A phenylalanine on a loop of the target, a bacterial DUF72 domain-containing protein, marked the site where the first helix of a 92-residue minibinder lay among lysines and arginines. All structures and outcomes described here were computed, and none was measured.

Target sequence: MEAIYPKVGCCGFPLNKPEFARRFPVAEVQQTFYQPPKKQETLKRWRAEVRPEFEYTLKAWQLITHPATSPTYRRVTSKLAKDELECCGSFQDSLIVHEAWLNTKACAQALGAKLVLFQCPPSFAPTLQNISQMKKFFAKVKRDDLTFLWEPRGYWTEEVIERLCRELNLIHAVDPFLNHTVTPEFVYYRLHGGKDFRHVYSEKQMRNLLNIIPAGKPSYIMFNNIAMLENATRFQDMAETLKHTQELELH

Starting binder sequence: SDDEFETLKNELMMAVERLAETGSEAVAEEIMEIIKDSLEADFDAANVADFLMNGGWAQGPEVGRALLERIARAARENGFPEVAELIEERLR

Structure prediction before any mutation:
Amino acid sequence: MEAIYPKVGCCGFPLNKPEFARRFPVAEVQQTFYQPPKKQETLKRWRAEVRPEFEYTLKAWQLITHPATSPTYRRVTSKLAKDELECCGSFQDSLIVHEAWLNTKACAQALGAKLVLFQCPPSFAPTLQNISQMKKFFAKVKRDDLTFLWEPRGYWTEEVIERLCRELNLIHAVDPFLNHTVTPEFVYYRLHGGKDFRHVYSEKQMRNLLNIIPAGKPSYIMFNNIAMLENATRFQDMAETLKHTQELELH
Amino acid sequence: SDDEFETLKNELMMAVERLAETGSEAVAEEIMEIIKDSLEADFDAANVADFLMNGGWAQGPEVGRALLERIARAARENGFPEVAELIEERLR
Repeated sequence: MEAIYPKVGCCGFPLNKPEFARRFPVAEVQQTFYQPPKKQETLKRWRAEVRPEFEYTLKAWQLITHPATSPTYRRVTSKLAKDELECCGSFQDSLIVHEAWLNTKACAQALGAKLVLFQCPPSFAPTLQNISQMKKFFAKVKRDDLTFLWEPRGYWTEEVIERLCRELNLIHAVDPFLNHTVTPEFVYYRLHGGKDFRHVYSEKQMRNLLNIIPAGKPSYIMFNNIAMLENATRFQDMAETLKHTQELELH
Repeated sequence: SDDEFETLKNELMMAVERLAETGSEAVAEEIMEIIKDSLEADFDAANVADFLMNGGWAQGPEVGRALLERIARAARENGFPEVAELIEERLR
């Protein structure tokens, strides 16, 4: 039986993993973006300690998407030479980016994750070079049964995002309060709560969000604000109430 | 920037989770370095405290309280009394 949509979750774990997994169907792992765990045993334990129906999604390692000048590189514990650092990020056709992808894929396998998010920094602009590198990367990697999500953060037009997602078979990961999805057949919303992550979504905002989610389509609603446990909890309750009301109307 | 706030949130919450799992002084020291770097980068102590509180409460009320008390003591000892005071206030 296919899972019931929308799947509501968080970017990270505002509860311990077993407790979160009892209350929500999905969470997006953040640690794999900063520095994948050195031992796959850690990720296999995370998979084993939650119910089998619970879904992990994961954020791809920053070595693929972010240049070494990114402040997030303070969190990289792998030893990288200066010339290796210059080859990181922007989907460059380099050994280090290729190895970072293999590591990310191994993390997905250990977690049992099927969705991999490539979140790009604002500095990854829609230049011919960046687009060319992105196309080459996604043409070369072996996806198997993985679904790839892309979140651009810089200035990108909807037209360019739509074209790249269509050509490269990517799902648009987006904050719906900032931009429209260009891939409405498969929705992945990341709700950031404004610049400082402090926004608490109102019931009206969450009802408006619920109304734009396509019925009967895969949809993931991932809260990433400080109040994400509260907001995800309330939103899931609202979505369940709407589903129950719709079932009664069919009778 | 938006990226920097998201990073601070994730880093502090993940480090508190590792402290809960390991009890390690090395992880406690890591948390103090993140606090130091964040305050030097002009992040406000309230944001730092909020993310630490979220990381602590993610571990449940009893474990979370003990972790946050430990973190507040370490913050005071390491020269971050504003962060310590904010945590202590929110534990009351």

That phenylalanine, F197, lay against binder F5 and E6, and E6 also formed salt bridges with target K59, R153 and R190. Helix 1 continued past target Y34 and R75, while helix 3 met the target loops bearing P14, R198 and I226.

Step 1 changed A to I at position 58, in helix 3, where the alanine rested on target P14 and L15 and shared a backbone hydrogen bond with target N16. By the predictions, this probably left the binder holding the target far less tightly. The variant could not be placed reliably, perhaps because a bulky, branched side chain did not fit where the backbones came so close.

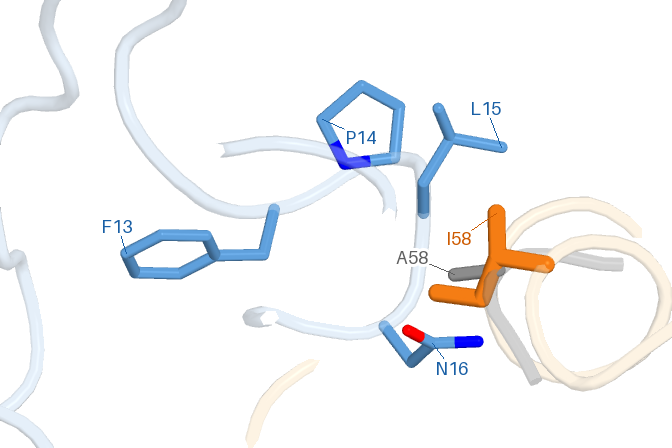
A to I at position 58, overlaid on the earlier pose, with the old side chain gray, the new one orange and target F13, P14, L15 and N16 blue. In every panel, a dashed line is a polar contact in that particular model; the text follows the consensus of the predictions, so the two can differ.

Step 2 changed M to H at position 14, a helix 1 residue lying against target Q31 and Y34. Taken alone, this variant was predicted to bind far less tightly than the starting design. No dependable pose emerged. A rigid, polar ring may have been unable to follow the tyrosine's surface as flexible methionine had.

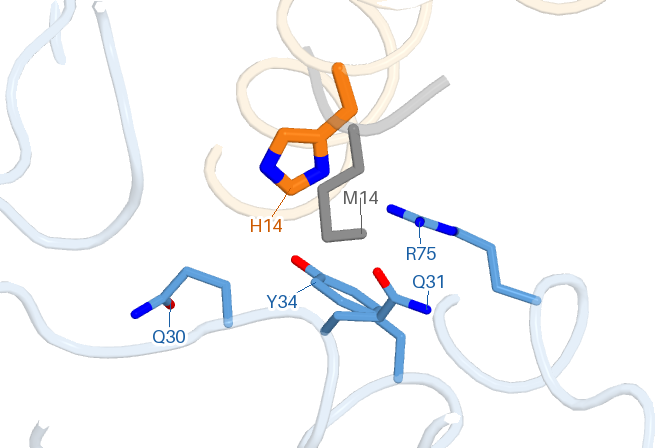
M to H at position 14, near target Q30, Q31, Y34 and R75.

In step 3, T to D at position 7 replaced a helix 1 threonine touching target Y34 and T72. Our calculations indicated that the mutation was roughly neutral toward complex formation, and it was not kept. The aspartate retained both neighbors and hydrogen-bonded to Y34, a gain possibly offset by the cost of partly burying a charge.

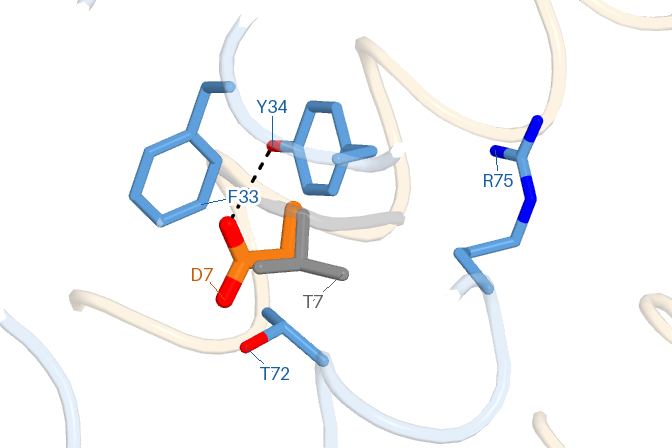
T to D at position 7, near target F33, Y34, T72 and R75.

Step 4 combined K to R at position 9 with E to M at position 21, both in helix 1. K9 hydrogen-bonded to target N224 and the backbone of target C11, whereas E21 had no lasting contact. Swapped into the starting design, the pair severely impaired predicted binding and left the pose uncertain. Arginine's broader tip may not have suited the lysine's partners, but neither mutation was tested separately.

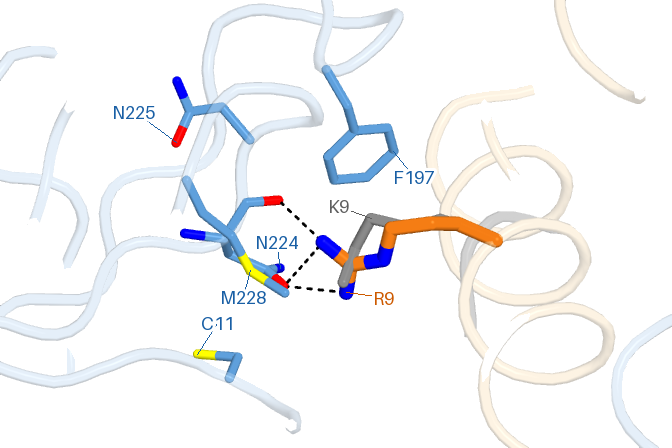
K to R at position 9, near target C11, F197 and N224.

Step 5 changed F to E at position 5, where the ring extended from helix 1 onto target D196 and F197. As modelled, this probably left the binder less tightly bound. Its placement was unresolved, but glutamate would be expected to give up aromatic packing and bring a negative charge close to that of D196.

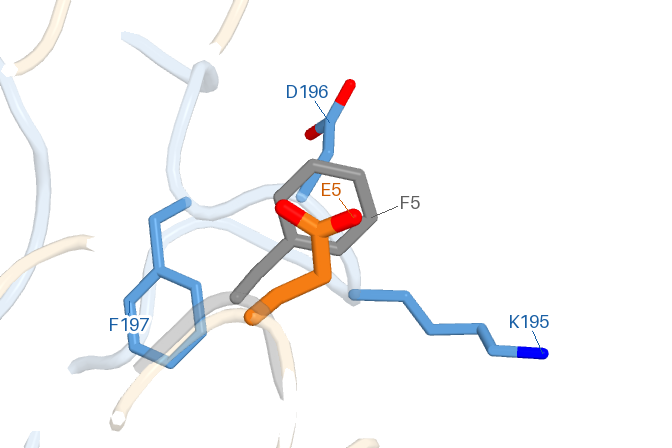
F to E at position 5, near target K195, D196 and F197.

Step 6 paired E to K at position 17 with W to Q at position 57. Binder E17, in helix 1, formed a salt bridge with target K17, and W57, in helix 3, grazed target P14. This variant was predicted to bind far less tightly than the starting design, and it had no reliable pose. Repulsion between the lysines was a plausible cause, though losing the tryptophan could also have mattered.

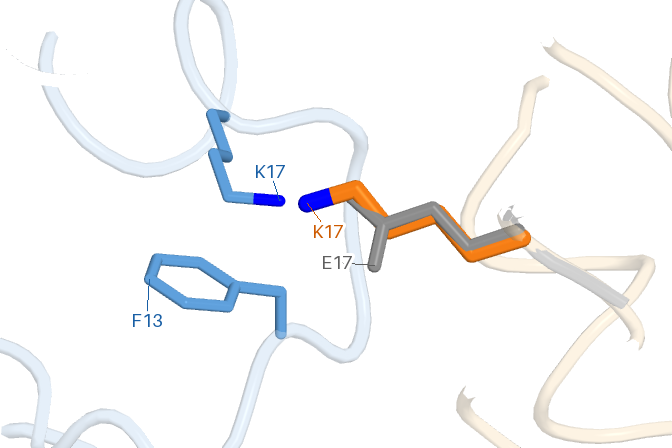
E to K at position 17, overlaid on the earlier pose, near target F13 and K17.

Step 7 changed S to N at position 1, at the binder's tip, where the serine only brushed target K195. Our calculations indicated little effect on complex formation, so serine stayed. The asparagine found no steady partner, suggesting that this position contributed little to the interface.

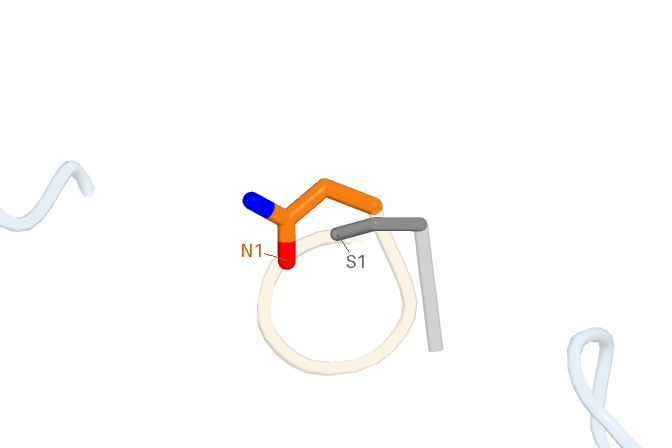
S to N at position 1, with no target residue near enough to be drawn.

Step 8 returned to the alanine beside target P14, L15 and N16, changing A to G at position 58. Placed in the starting design, the mutation impaired predicted binding, and no trustworthy pose was found. Glycine removes the methyl group and tends to loosen helices. Together with step 1, this suggested that the position suited a side chain that was present but small.

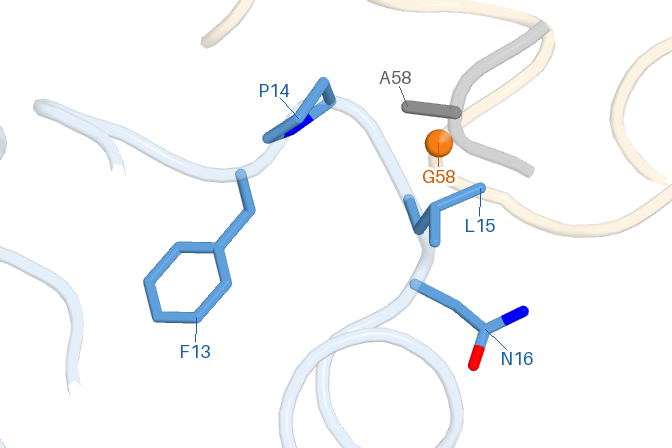
A to G at position 58, near target F13, P14, L15 and N16.

Step 9 changed M to V at position 13, a helix 1 residue in light contact with target F13, P14 and M228. According to the calculations, this probably left binding much weaker. The variant could not be positioned with confidence. Such faint contacts did not explain so large a loss, although valine's shorter reach and lower preference for helices may have contributed.

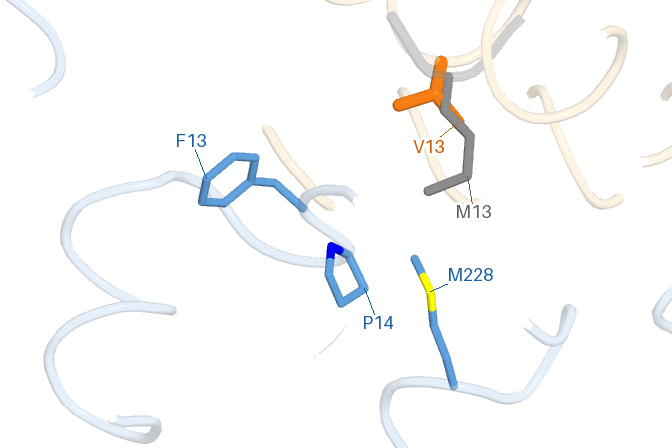
M to V at position 13, near target F13, P14 and M228.

Step 10 changed D to I at position 2, at the start of helix 1, where the aspartate leaned on target K195. Taken alone, this variant was expected to bind more tightly than the starting design, and it became the best design so far. The isoleucine settled against target R153, H192 and F197, whose rings and hydrocarbon segments likely suited a nonpolar partner. Elsewhere, binder N54 gained packing against target I226, and A58 lost touch with target L15.

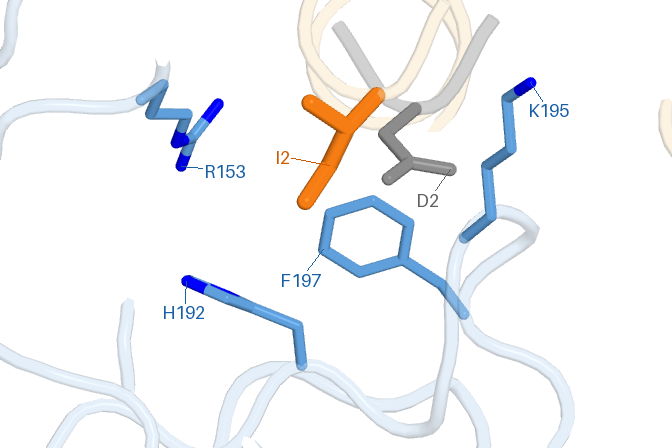
D to I at position 2, near target R153, H192, K195 and F197.

In step 11, E to D at position 11 shortened a helix 1 side chain that formed salt bridges with target R74 and R75. Our calculations indicated that this disfavored complex formation, and glutamate was retained. The aspartate kept the same partners, so its contacts did not explain the loss. Its shorter reach may have shifted the binder, since target R198 also exchanged binder D50 for D44.

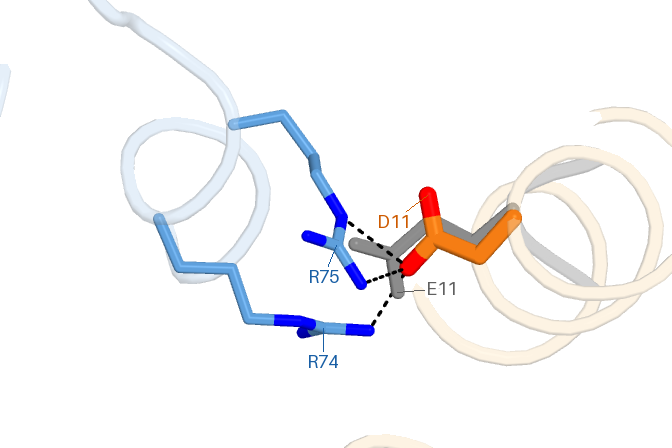
E to D at position 11, near target R74 and R75.

Step 12 changed F to I at position 51, where helix 3 pressed on target I226. Swapped into the best design so far, the mutation greatly boosted predicted binding and was carried forward. I51 still met I226, but the smaller side chain may have let the whole binder seat better. Binder D3 now reached target P121 and D44 paired with target R198, while K9 traded its hydrogen bond to the backbone of target C11 for one to that of target N224.

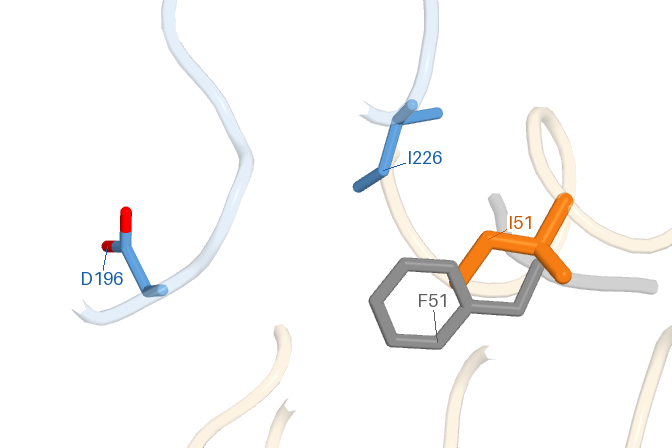
F to I at position 51, near target D196 and I226.

Step 13 changed D to Q at position 50, the adjacent helix 3 residue, which only skimmed target I226. By the predictions, this probably left the binder more tightly bound, and the mutation was kept. The glutamine made fuller contact with I226, presumably because a longer, uncharged side chain lies more easily against a hydrophobic one than a short acid does.

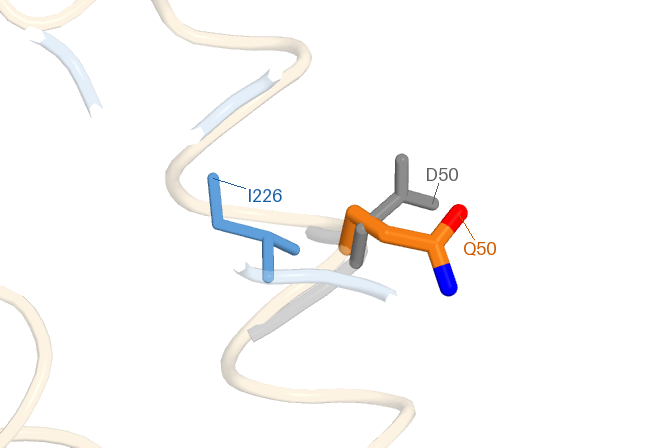
D to Q at position 50, near target I226.

Step 14 changed I to D at position 2, restoring the original residue where isoleucine touched target R153, H192 and F197. On its own, the reversal was predicted to make binding far weaker than in the best design so far, and it was dropped. The aspartate returned to target K195, while binder D3 parted from target P121 and F43 from target D196. This supported the reading that the pocket preferred a nonpolar side chain despite its basic surroundings.

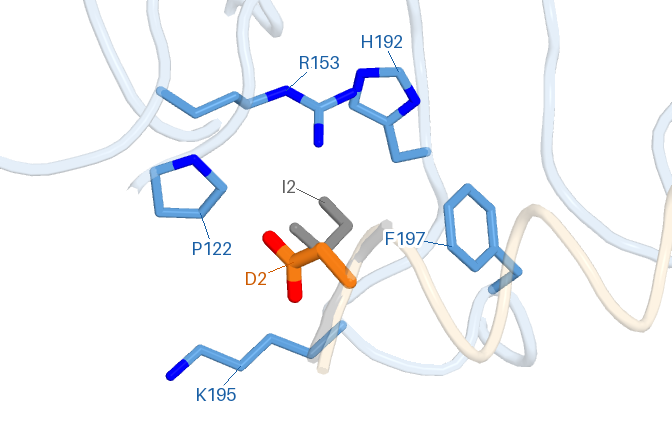
I to D at position 2, near target R153, H192, K195 and F197.

Step 15 changed M to R at position 13, where the methionine lightly touched target F13 and P14. Our calculations indicated that this strongly disfavored complex formation, so methionine stayed. The arginine hydrogen-bonded to the backbone of target F13, but binder T7 lost a hydrogen bond to target Y34 and N10 lost contact with target Q30. Given the valine result, the position seemed to need both reach and nonpolar character.

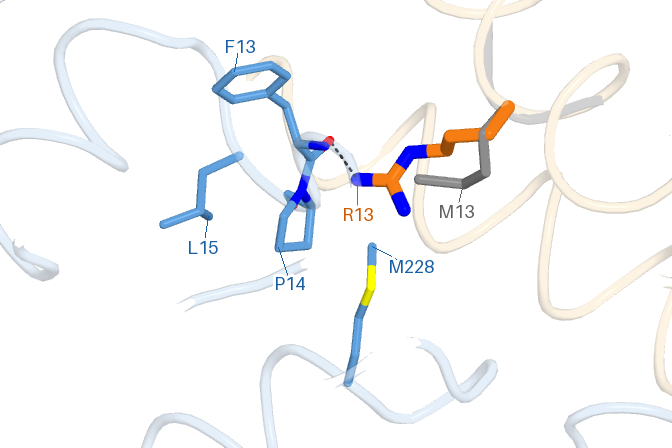
M to R at position 13, near target F13, P14, L15 and M228.

Step 16 combined D to G at position 42, in a loop, with W to R at position 57, in helix 3. Neither old residue had a steady target contact at this stage. Introduced into the best design so far, the pair boosted predicted binding, and both were kept. R57 lay against target L15 and L229 and shared a backbone hydrogen bond with target N16, while G42 just reached target R198. Binder M13 gained packing on target M228, although E17 lost its salt bridge to target K17. Arginine's long stem may have suited the leucines and glycine may have eased the loop, but their contributions could not be separated.

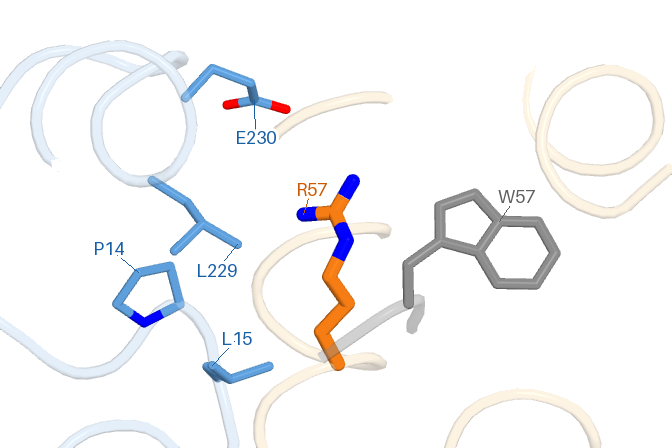
W to R at position 57, near target P14, L15, L229 and E230.

Step 17 joined E to Q at position 4 with R to P at position 57. E4, in helix 1, formed a salt bridge with target R74, and R57 engaged target L15, N16 and L229. As modelled, the pair probably left the binder less tightly bound, and neither was kept. Q4 touched target P71 instead, and P57 had no lasting contact. Proline cannot donate a backbone hydrogen bond and may have distorted helix 3, though the lost salt bridge could have mattered too.

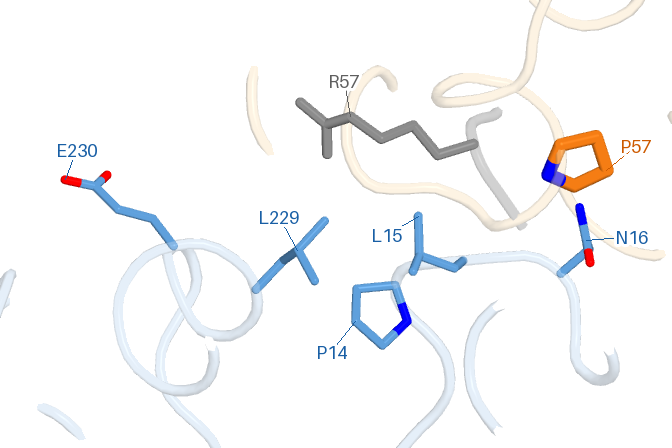
R to P at position 57, near target P14, L15, N16 and L229.

The best design overall came from step 16 and was predicted to bind far more tightly than the start. It carried D to I at position 2, D to G at position 42, D to Q at position 50, F to I at position 51 and W to R at position 57.

Final binder sequence: SIDEFETLKNELMMAVERLAETGSEAVAEEIMEIIKDSLEAGFDAANVAQILMNGGRAQGPEVGRALLERIARAARENGFPEVAELIEERLR

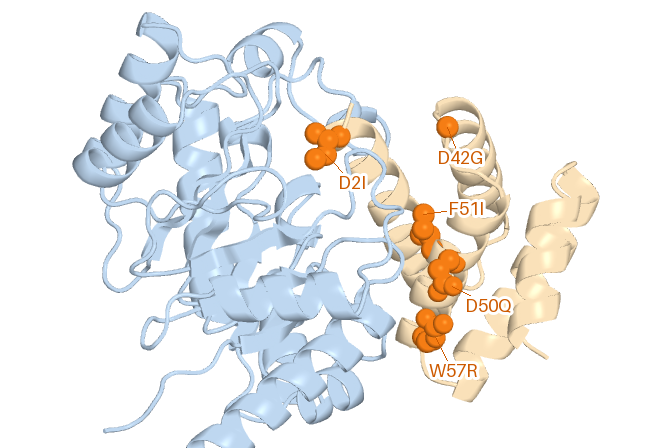
The whole final complex, with the target pale blue, the binder pale orange and side chains that differ from the start as orange spheres.

Against this target, the predictions favored a helix 1 with nonpolar side chains set among its charged ones: isoleucine at position 2 against target R153, H192 and F197, phenylalanine at 5, and flexible methionines at 13 and 14. Position 11 did better with glutamate than aspartate opposite target R74 and R75. Binder D3, E6, K9 and N10 supplied salt bridges or hydrogen bonds, though none was varied alone, and positions 1 and 7 tolerated the polar replacements tried.

On helix 3, the predictions favored uncharged glutamine at position 50 and aliphatic isoleucine at 51 around target I226, a small alanine at 58, and arginine at 57 together with glycine at loop position 42. They argued against acids at positions 2, 5 and 50, valine or arginine at 13, histidine at 14, and either isoleucine or glycine at 58. Arginine at 9, lysine at 17 and proline at 57 also warranted caution, although each was disfavored only as part of a pair.